# Designing a minibinder for a WXG100 family protein

How does a small protein grip a surface that offers few charges to pair with? The site on this WXG100 family type VII secretion target, from an Anaerolineae bacterium, is mostly helical, with phenylalanine, leucine, isoleucine and methionine set among small and polar residues. A binder has to cover these greasy side chains while paying for any polar group it removes from water.

Target sequence: MSYEEIKLDYGKAEAMIQSFNAGKQQLEQTNSQMKKIADQLQSGALLGKGGQAFTEAITGSLVPSIDKLTEKFEELAGDVQAAINYMQQADRRAKSKF

Starting binder, 84 residues: DDDDELERLARRMRRAIAEMERILDDDDDDDAFDPAERTDIKNKLEVAKALVPALYGANPDDLDDDQKKLIVKALRIMLKLFGL

Backbone model:
């Protein structure tokens, strides 16, 4: 594998890490905003089936789903970083002279 | 107004869900998406579907203006999360 091919592989992996970290940050912000909306709906005079259903969807389904996706993105970023670290160690061993 | 905006955003969310489902259904073994992008779409679809019961069960006549504004805000946030 040429130096340029190795460089492109690491660059793609680093871009994946940045994408997952950016996604995690956006999901955490979204979850915070959804929790605030649910609190506002719950503390006001929540009337009607539609408002109650929406509040229950946010707190019982949406927030837990975003939490799971946030954890998945963190795991994936960590897996890619571990793969980068392993490839760098293997590359250093291959370049070492006996 | 808030009623029109709520209905417009709900339609956009349903269309986004349908599009994500179509993409995942049409994906074959040719690696049309890299694994990270496919995982991202699957997970976003799961999150979007968490709102489906509320979207189908919501009756605008049962919501006051403040509740409609909050729901509109929530839908805008979700559409932004999906890049829409």

The binder meets the site mainly through its second and third helices. Every mutation is made in the binder, and each mutant is built on and compared with the running best. All structures and binding effects described here come from computation rather than experiment.

## Helix 2 and the aromatic patch

Asn43→Ala is predicted to strengthen binding. The asparagine lies against the target's Leu69; alanine keeps that contact and adds the target's Phe73, which binder Thr39 now reaches too. A plausible reading is that removing a polar amide lets the helix settle against these nonpolar side chains. This mutant becomes the running best.

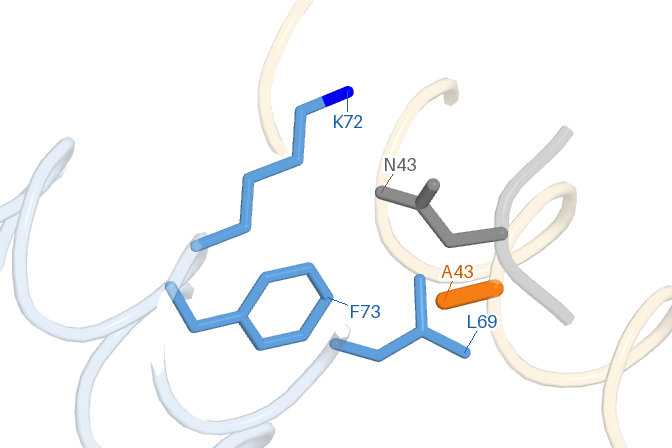
Asn43→Ala beside the target's Leu69, Lys72 and Phe73, with the old side chain gray, the new one orange and target residues blue. In every panel, a dashed line is a polar contact in that particular model; the discussion ignores those that don't recur across predictions.

With Thr39→Met and Ala54→Ile together, predicted affinity is about unchanged. Methionine retains threonine's contacts with the target's Phe20 and Phe73 and extends to Leu76. Isoleucine adds the target's Ala57 to alanine's contact with Phe54, but binder Leu51 loses that ring. Gains and losses may cancel, and the pair is not kept.

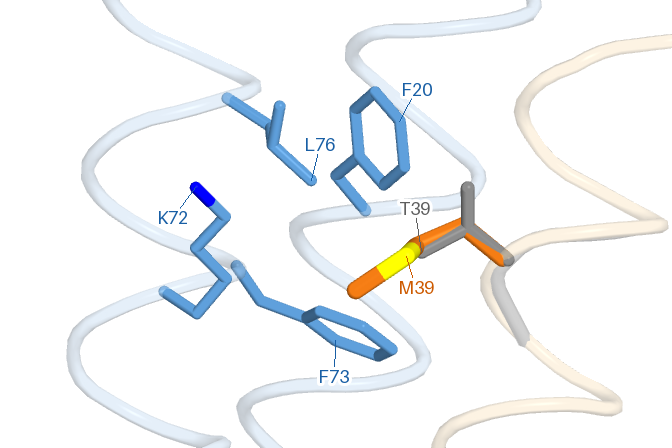
Thr39→Met with the target's Phe20, Lys72, Phe73 and Leu76.

## Around the target's Gln26

Lys44→Tyr, in helix 2, is expected to reduce affinity sharply. The lysine only grazes the target's Gln26, and the mutant yields no reliable bound structure. A rigid ring may fit poorly where a flexible chain can bend away, though there are no new contacts to confirm this.

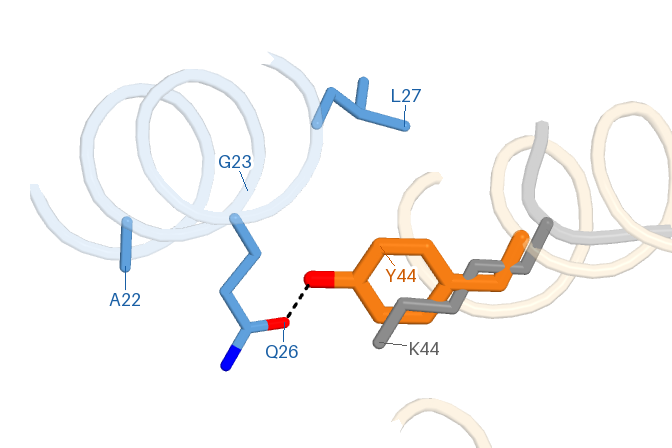
Lys44→Tyr with the target's Ala22, Gly23, Gln26 and Leu27.

Leu81→Pro is predicted to weaken binding greatly. The leucine rests on the target's Gln26 from helix 3, and with proline the complex cannot be modelled with confidence. Proline lacks a backbone NH, so it probably disturbs the helix as well as removing leucine's reach.

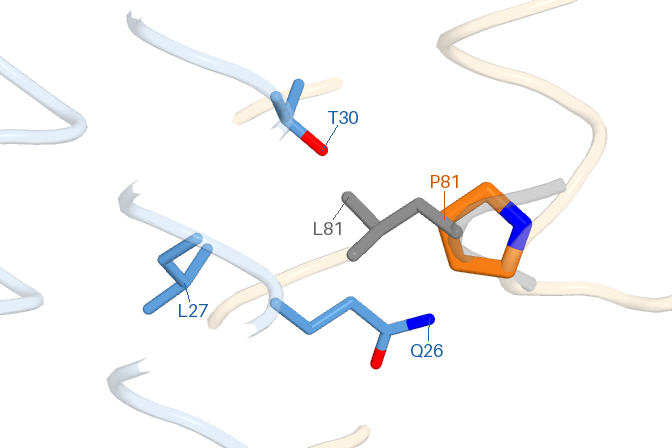
Leu81→Pro with the target's Gln26, Leu27 and Thr30.

Predicted affinity rises with Leu84→Gln, at the binder's C-terminus. Neither side chain holds a steady contact with the target, so the contacts do not explain the gain. Glutamine may simply suit a water-exposed loop better. The mutation joins Ala43 in the running best.

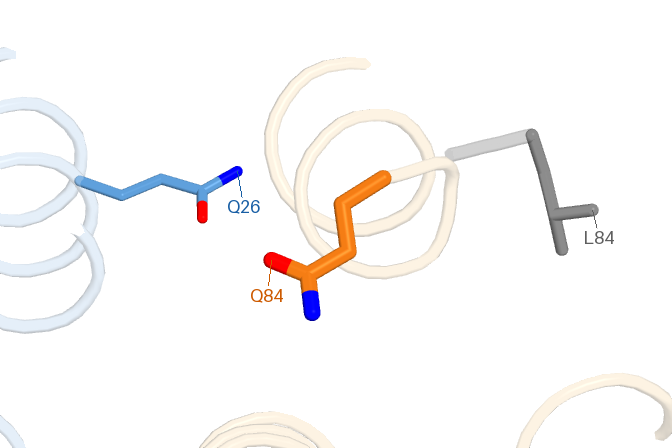
Leu84→Gln near the target's Gln26, with the old binder superimposed on the new pose.

## Along the two contact helices

When Lys44→Gln is combined with Ala54→Val, predicted affinity falls steeply. Lysine's light touch on the target's Gln26 and alanine's contact with the target's Phe54 give way to an uncertain pose. Since the larger isoleucine was tolerated at 54 in another pairing, suspicion leans toward the loss of lysine, but neither mutation is tested alone.

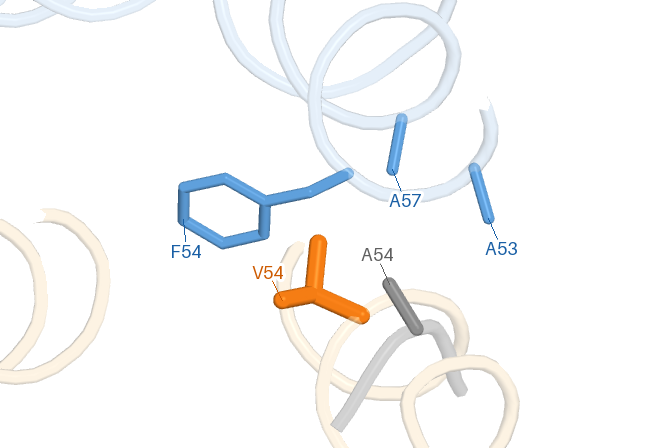
Ala54→Val with the target's Ala53, Phe54 and Ala57.

Thr39→Ser with Ile77→Lys is expected to reduce affinity severely. Threonine covers the target's Phe20 and Phe73, and isoleucine, in helix 3, its Thr30, Gln33 and Met34; no dependable pose remains after the change. Serine removes a methyl group and lysine brings charge to a largely nonpolar contact, so either could be responsible.

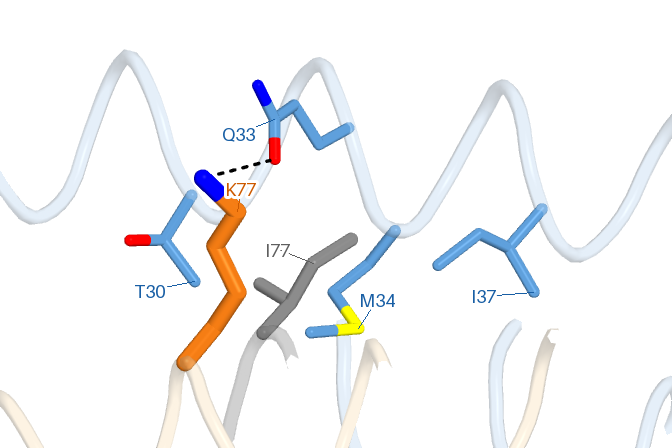
Ile77→Lys with the target's Thr30, Gln33, Met34 and Ile37.

Thr39→Met paired with Asp40→Val is predicted to strengthen binding greatly. Methionine keeps the target's Phe20 and trades Phe73 for Leu76. Next door, aspartate hardly reaches the target's Gly23 and Phe73, whereas valine sits against both. Glycine leaves room for a neighbour, and valine can probably fill it without the cost of burying a carboxylate. The earlier neutral result with Met39 makes Val40 an attractive explanation, but that mutant also carried Ile54, so the credit stays with the pair. Both enter the running best.

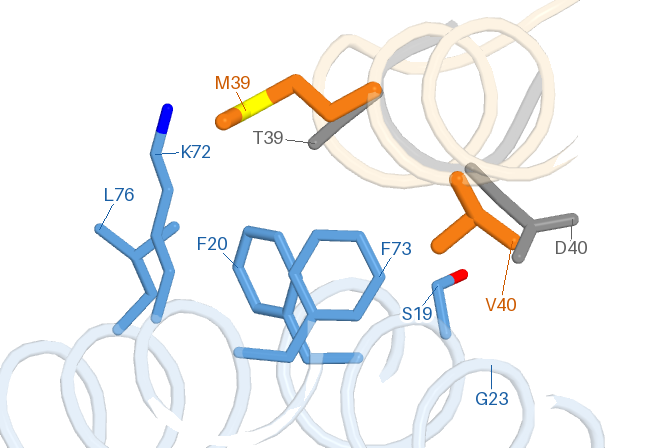
Thr39→Met and Asp40→Val with the target's Ser19, Phe20, Gly23, Lys72, Phe73 and Leu76.

## Helix 3 and the loop before it

Ile71→Lys is predicted to weaken binding. Both side chains contact the target's Phe54, and the binder even gains contacts elsewhere, including Ala74 with that same ring. Lysine's methylenes can lie along an aromatic face, but its charged tip likely makes it a poorer partner than isoleucine.

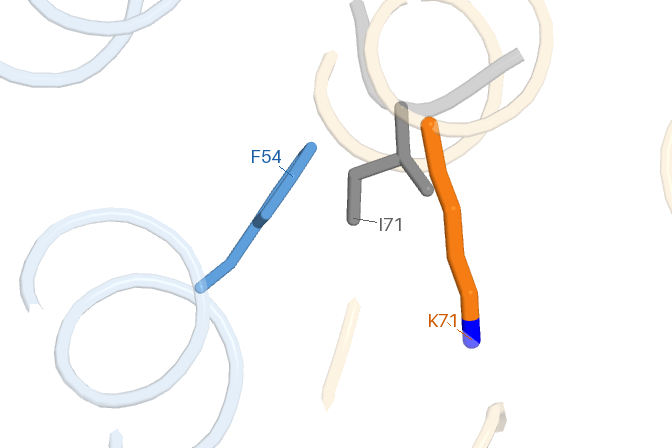
Ile71→Lys with the target's Phe54.

Gln67→Glu and Ile77→Val leave predicted affinity essentially level. Glutamate keeps glutamine's contact with the target's Leu41, adds Gly51 and forms a hydrogen bond to the backbone of Gly48. Valine touches the same target residues as isoleucine. The new bond may only repay the cost of taking glutamate out of water, and the running best stands.

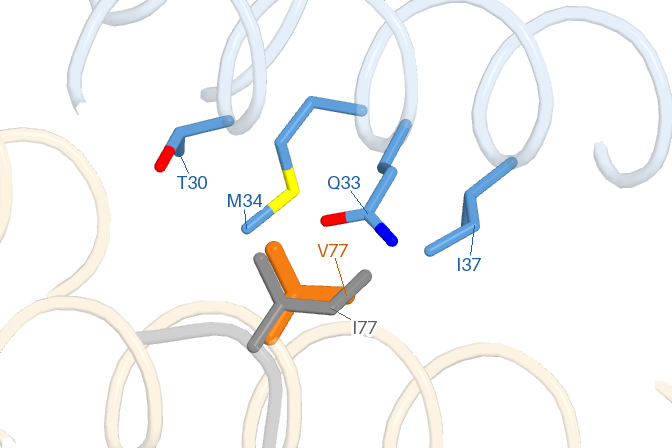
Ile77→Val with the target's Thr30, Gln33, Met34 and Ile37.

For the loop mutation Leu63→Phe, no clear change in affinity is expected. Leucine rests on the target's Gly50, and the ring spreads onto Gly51 as well. These glycines have no side chains to enclose it, which may be why the extra bulk earns nothing.

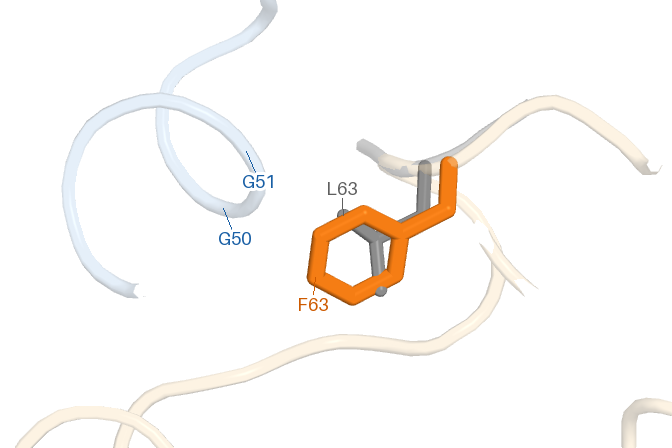
Leu63→Phe with the target's Gly50 and Gly51.

Combining Leu63→Phe with Asp64→Ser again leaves predicted binding much as it was. Here the ring touches only the target's Gly50. Aspartate has no lasting target contact, serine just brushes the target's Leu46, and binder Gln67 gains a hydrogen bond to that residue's backbone. This edge of the interface seems tolerant, and neither Phe63 mutant is carried forward.

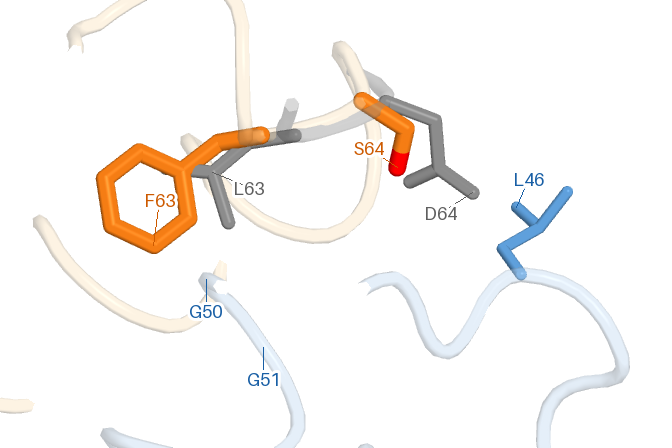
Leu63→Phe and Asp64→Ser with the target's Leu46, Gly50 and Gly51.

## The helix faces and their flanking loops

Predicted affinity drops sharply for Ala43→Leu with Asp62→Glu. Leucine touches the target's Leu69 and Phe73, as alanine does, while glutamate loses aspartate's faint loop contact with the target's Lys49 and Gly50. Nearby, binder Met39 leaves the target's Leu76, Val40 leaves Gly23, and Lys44 loses the hydrogen bond it makes to Gln26 in the running best. The pattern suggests that leucine props helix 2 away from the target, although a contribution from Glu62 cannot be excluded.

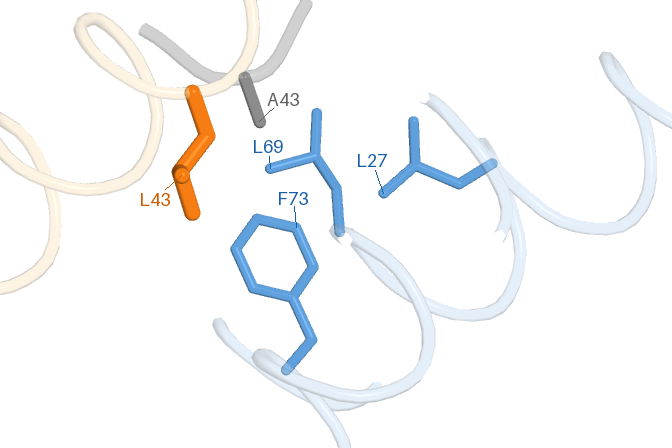
Ala43→Leu with the target's Leu27, Leu69 and Phe73.

Leu70→Met with Ile77→Val, both in helix 3, has little predicted effect on binding. Methionine takes over leucine's contacts with the target's Gln40 and Leu41, and valine preserves those of isoleucine. Binder Gln67 shifts from the target's Leu41 to Leu46. Both swaps conserve nonpolar character, a likely reason for the tie, and neither is retained.

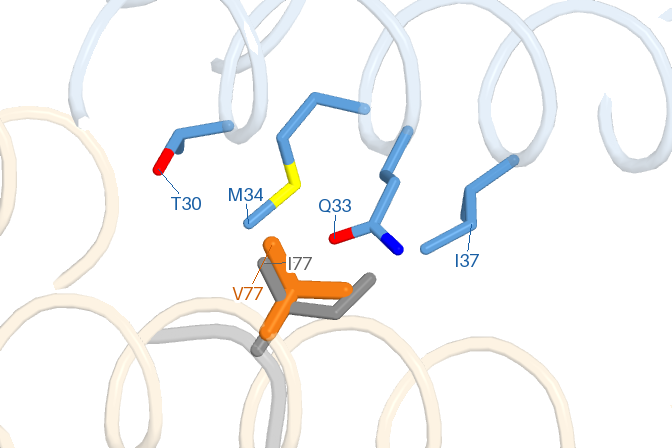
Ile77→Val, from the mutant with Leu70→Met, beside the target's Thr30, Gln33, Met34 and Ile37.

On its own, Ile77→Val is expected to leave affinity about the same. Valine still meets the target's Thr30, Gln33 and Met34, and binder Ala74 picks up the target's Ile37. Isoleucine's extra carbon thus appears dispensable, but removing it offers no advantage, so Ile77 stays.

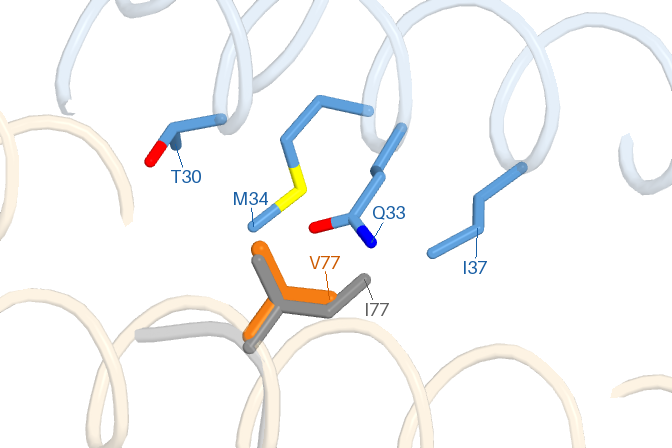
Ile77→Val alone, with the target's Thr30, Gln33, Met34 and Ile37.

Asp34→Trp together with Ile71→Val is expected to reduce affinity. The loop aspartate skims the target's Ala15 and Ser19, whereas tryptophan only skims Lys12. Valine, like isoleucine, contacts the target's Phe54. An exposed indole or thinner cover over Phe54 could account for the loss; this mutant cannot separate them.

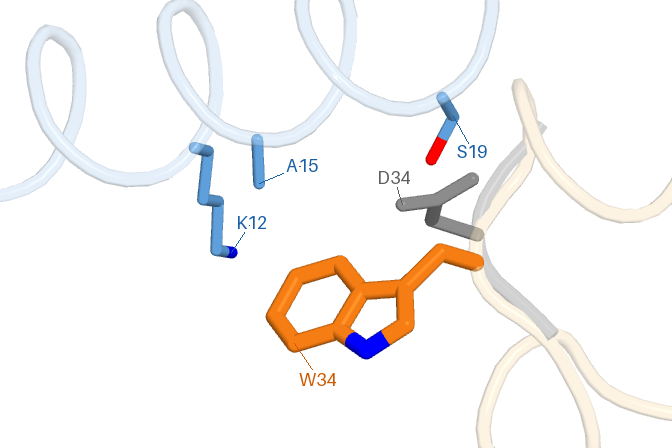
Asp34→Trp with the target's Lys12, Ala15 and Ser19.

## What the target asks of a binder

The overall best design carries Thr39→Met, Asp40→Val, Asn43→Ala and Leu84→Gln. Its interface is modelled with confidence, and its predicted binding is far stronger than that of the start.

Final sequence: DDDDELERLARRMRRAIAEMERILDDDDDDDAFDPAERMVIKAKLEVAKALVPALYGANPDDLDDDQKKLIVKALRIMLKLFGQ

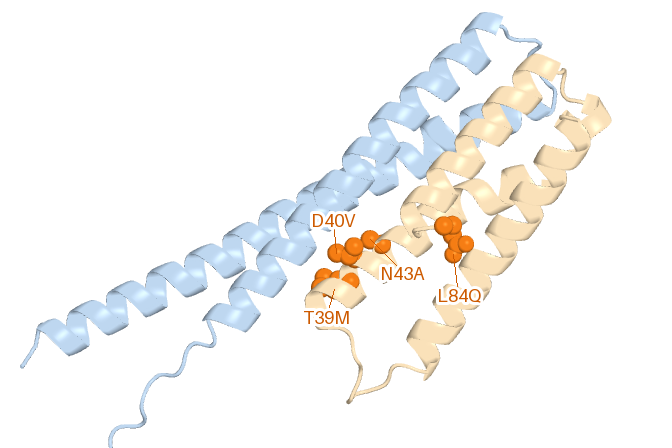
The final complex, with the target pale blue, the binder pale orange and the side chains that differ from the start as orange spheres.

The predictions favor a nonpolar face on helix 2, sized to its surroundings: Met39 against the target's Phe20 and Leu76, Val40 against its Gly23 and Phe73, and a small Ala43 against its Leu69 and Phe73. They also favor keeping Lys44 beside the target's Gln26. Binder Val47, Ala50 and Leu51, never varied, continue this face over the target's Leu62.

On helix 3, the models prefer isoleucine at 71 against the target's Phe54, accept isoleucine or valine at 77 against its Met34, and retain Leu81 against its Gln26 and Leu27. At the binder's tail, glutamine is preferred to leucine.

The predictions argue against proline at 81, tyrosine at 44 and lysine at 71. Less certainly, because these changes came in pairs, they discourage bulk at 43 and charge at 77. Added contacts around the binder's loop at 63 and 64 bring no predicted gain; the favored interface rests on well-fitted nonpolar side chains along the helices.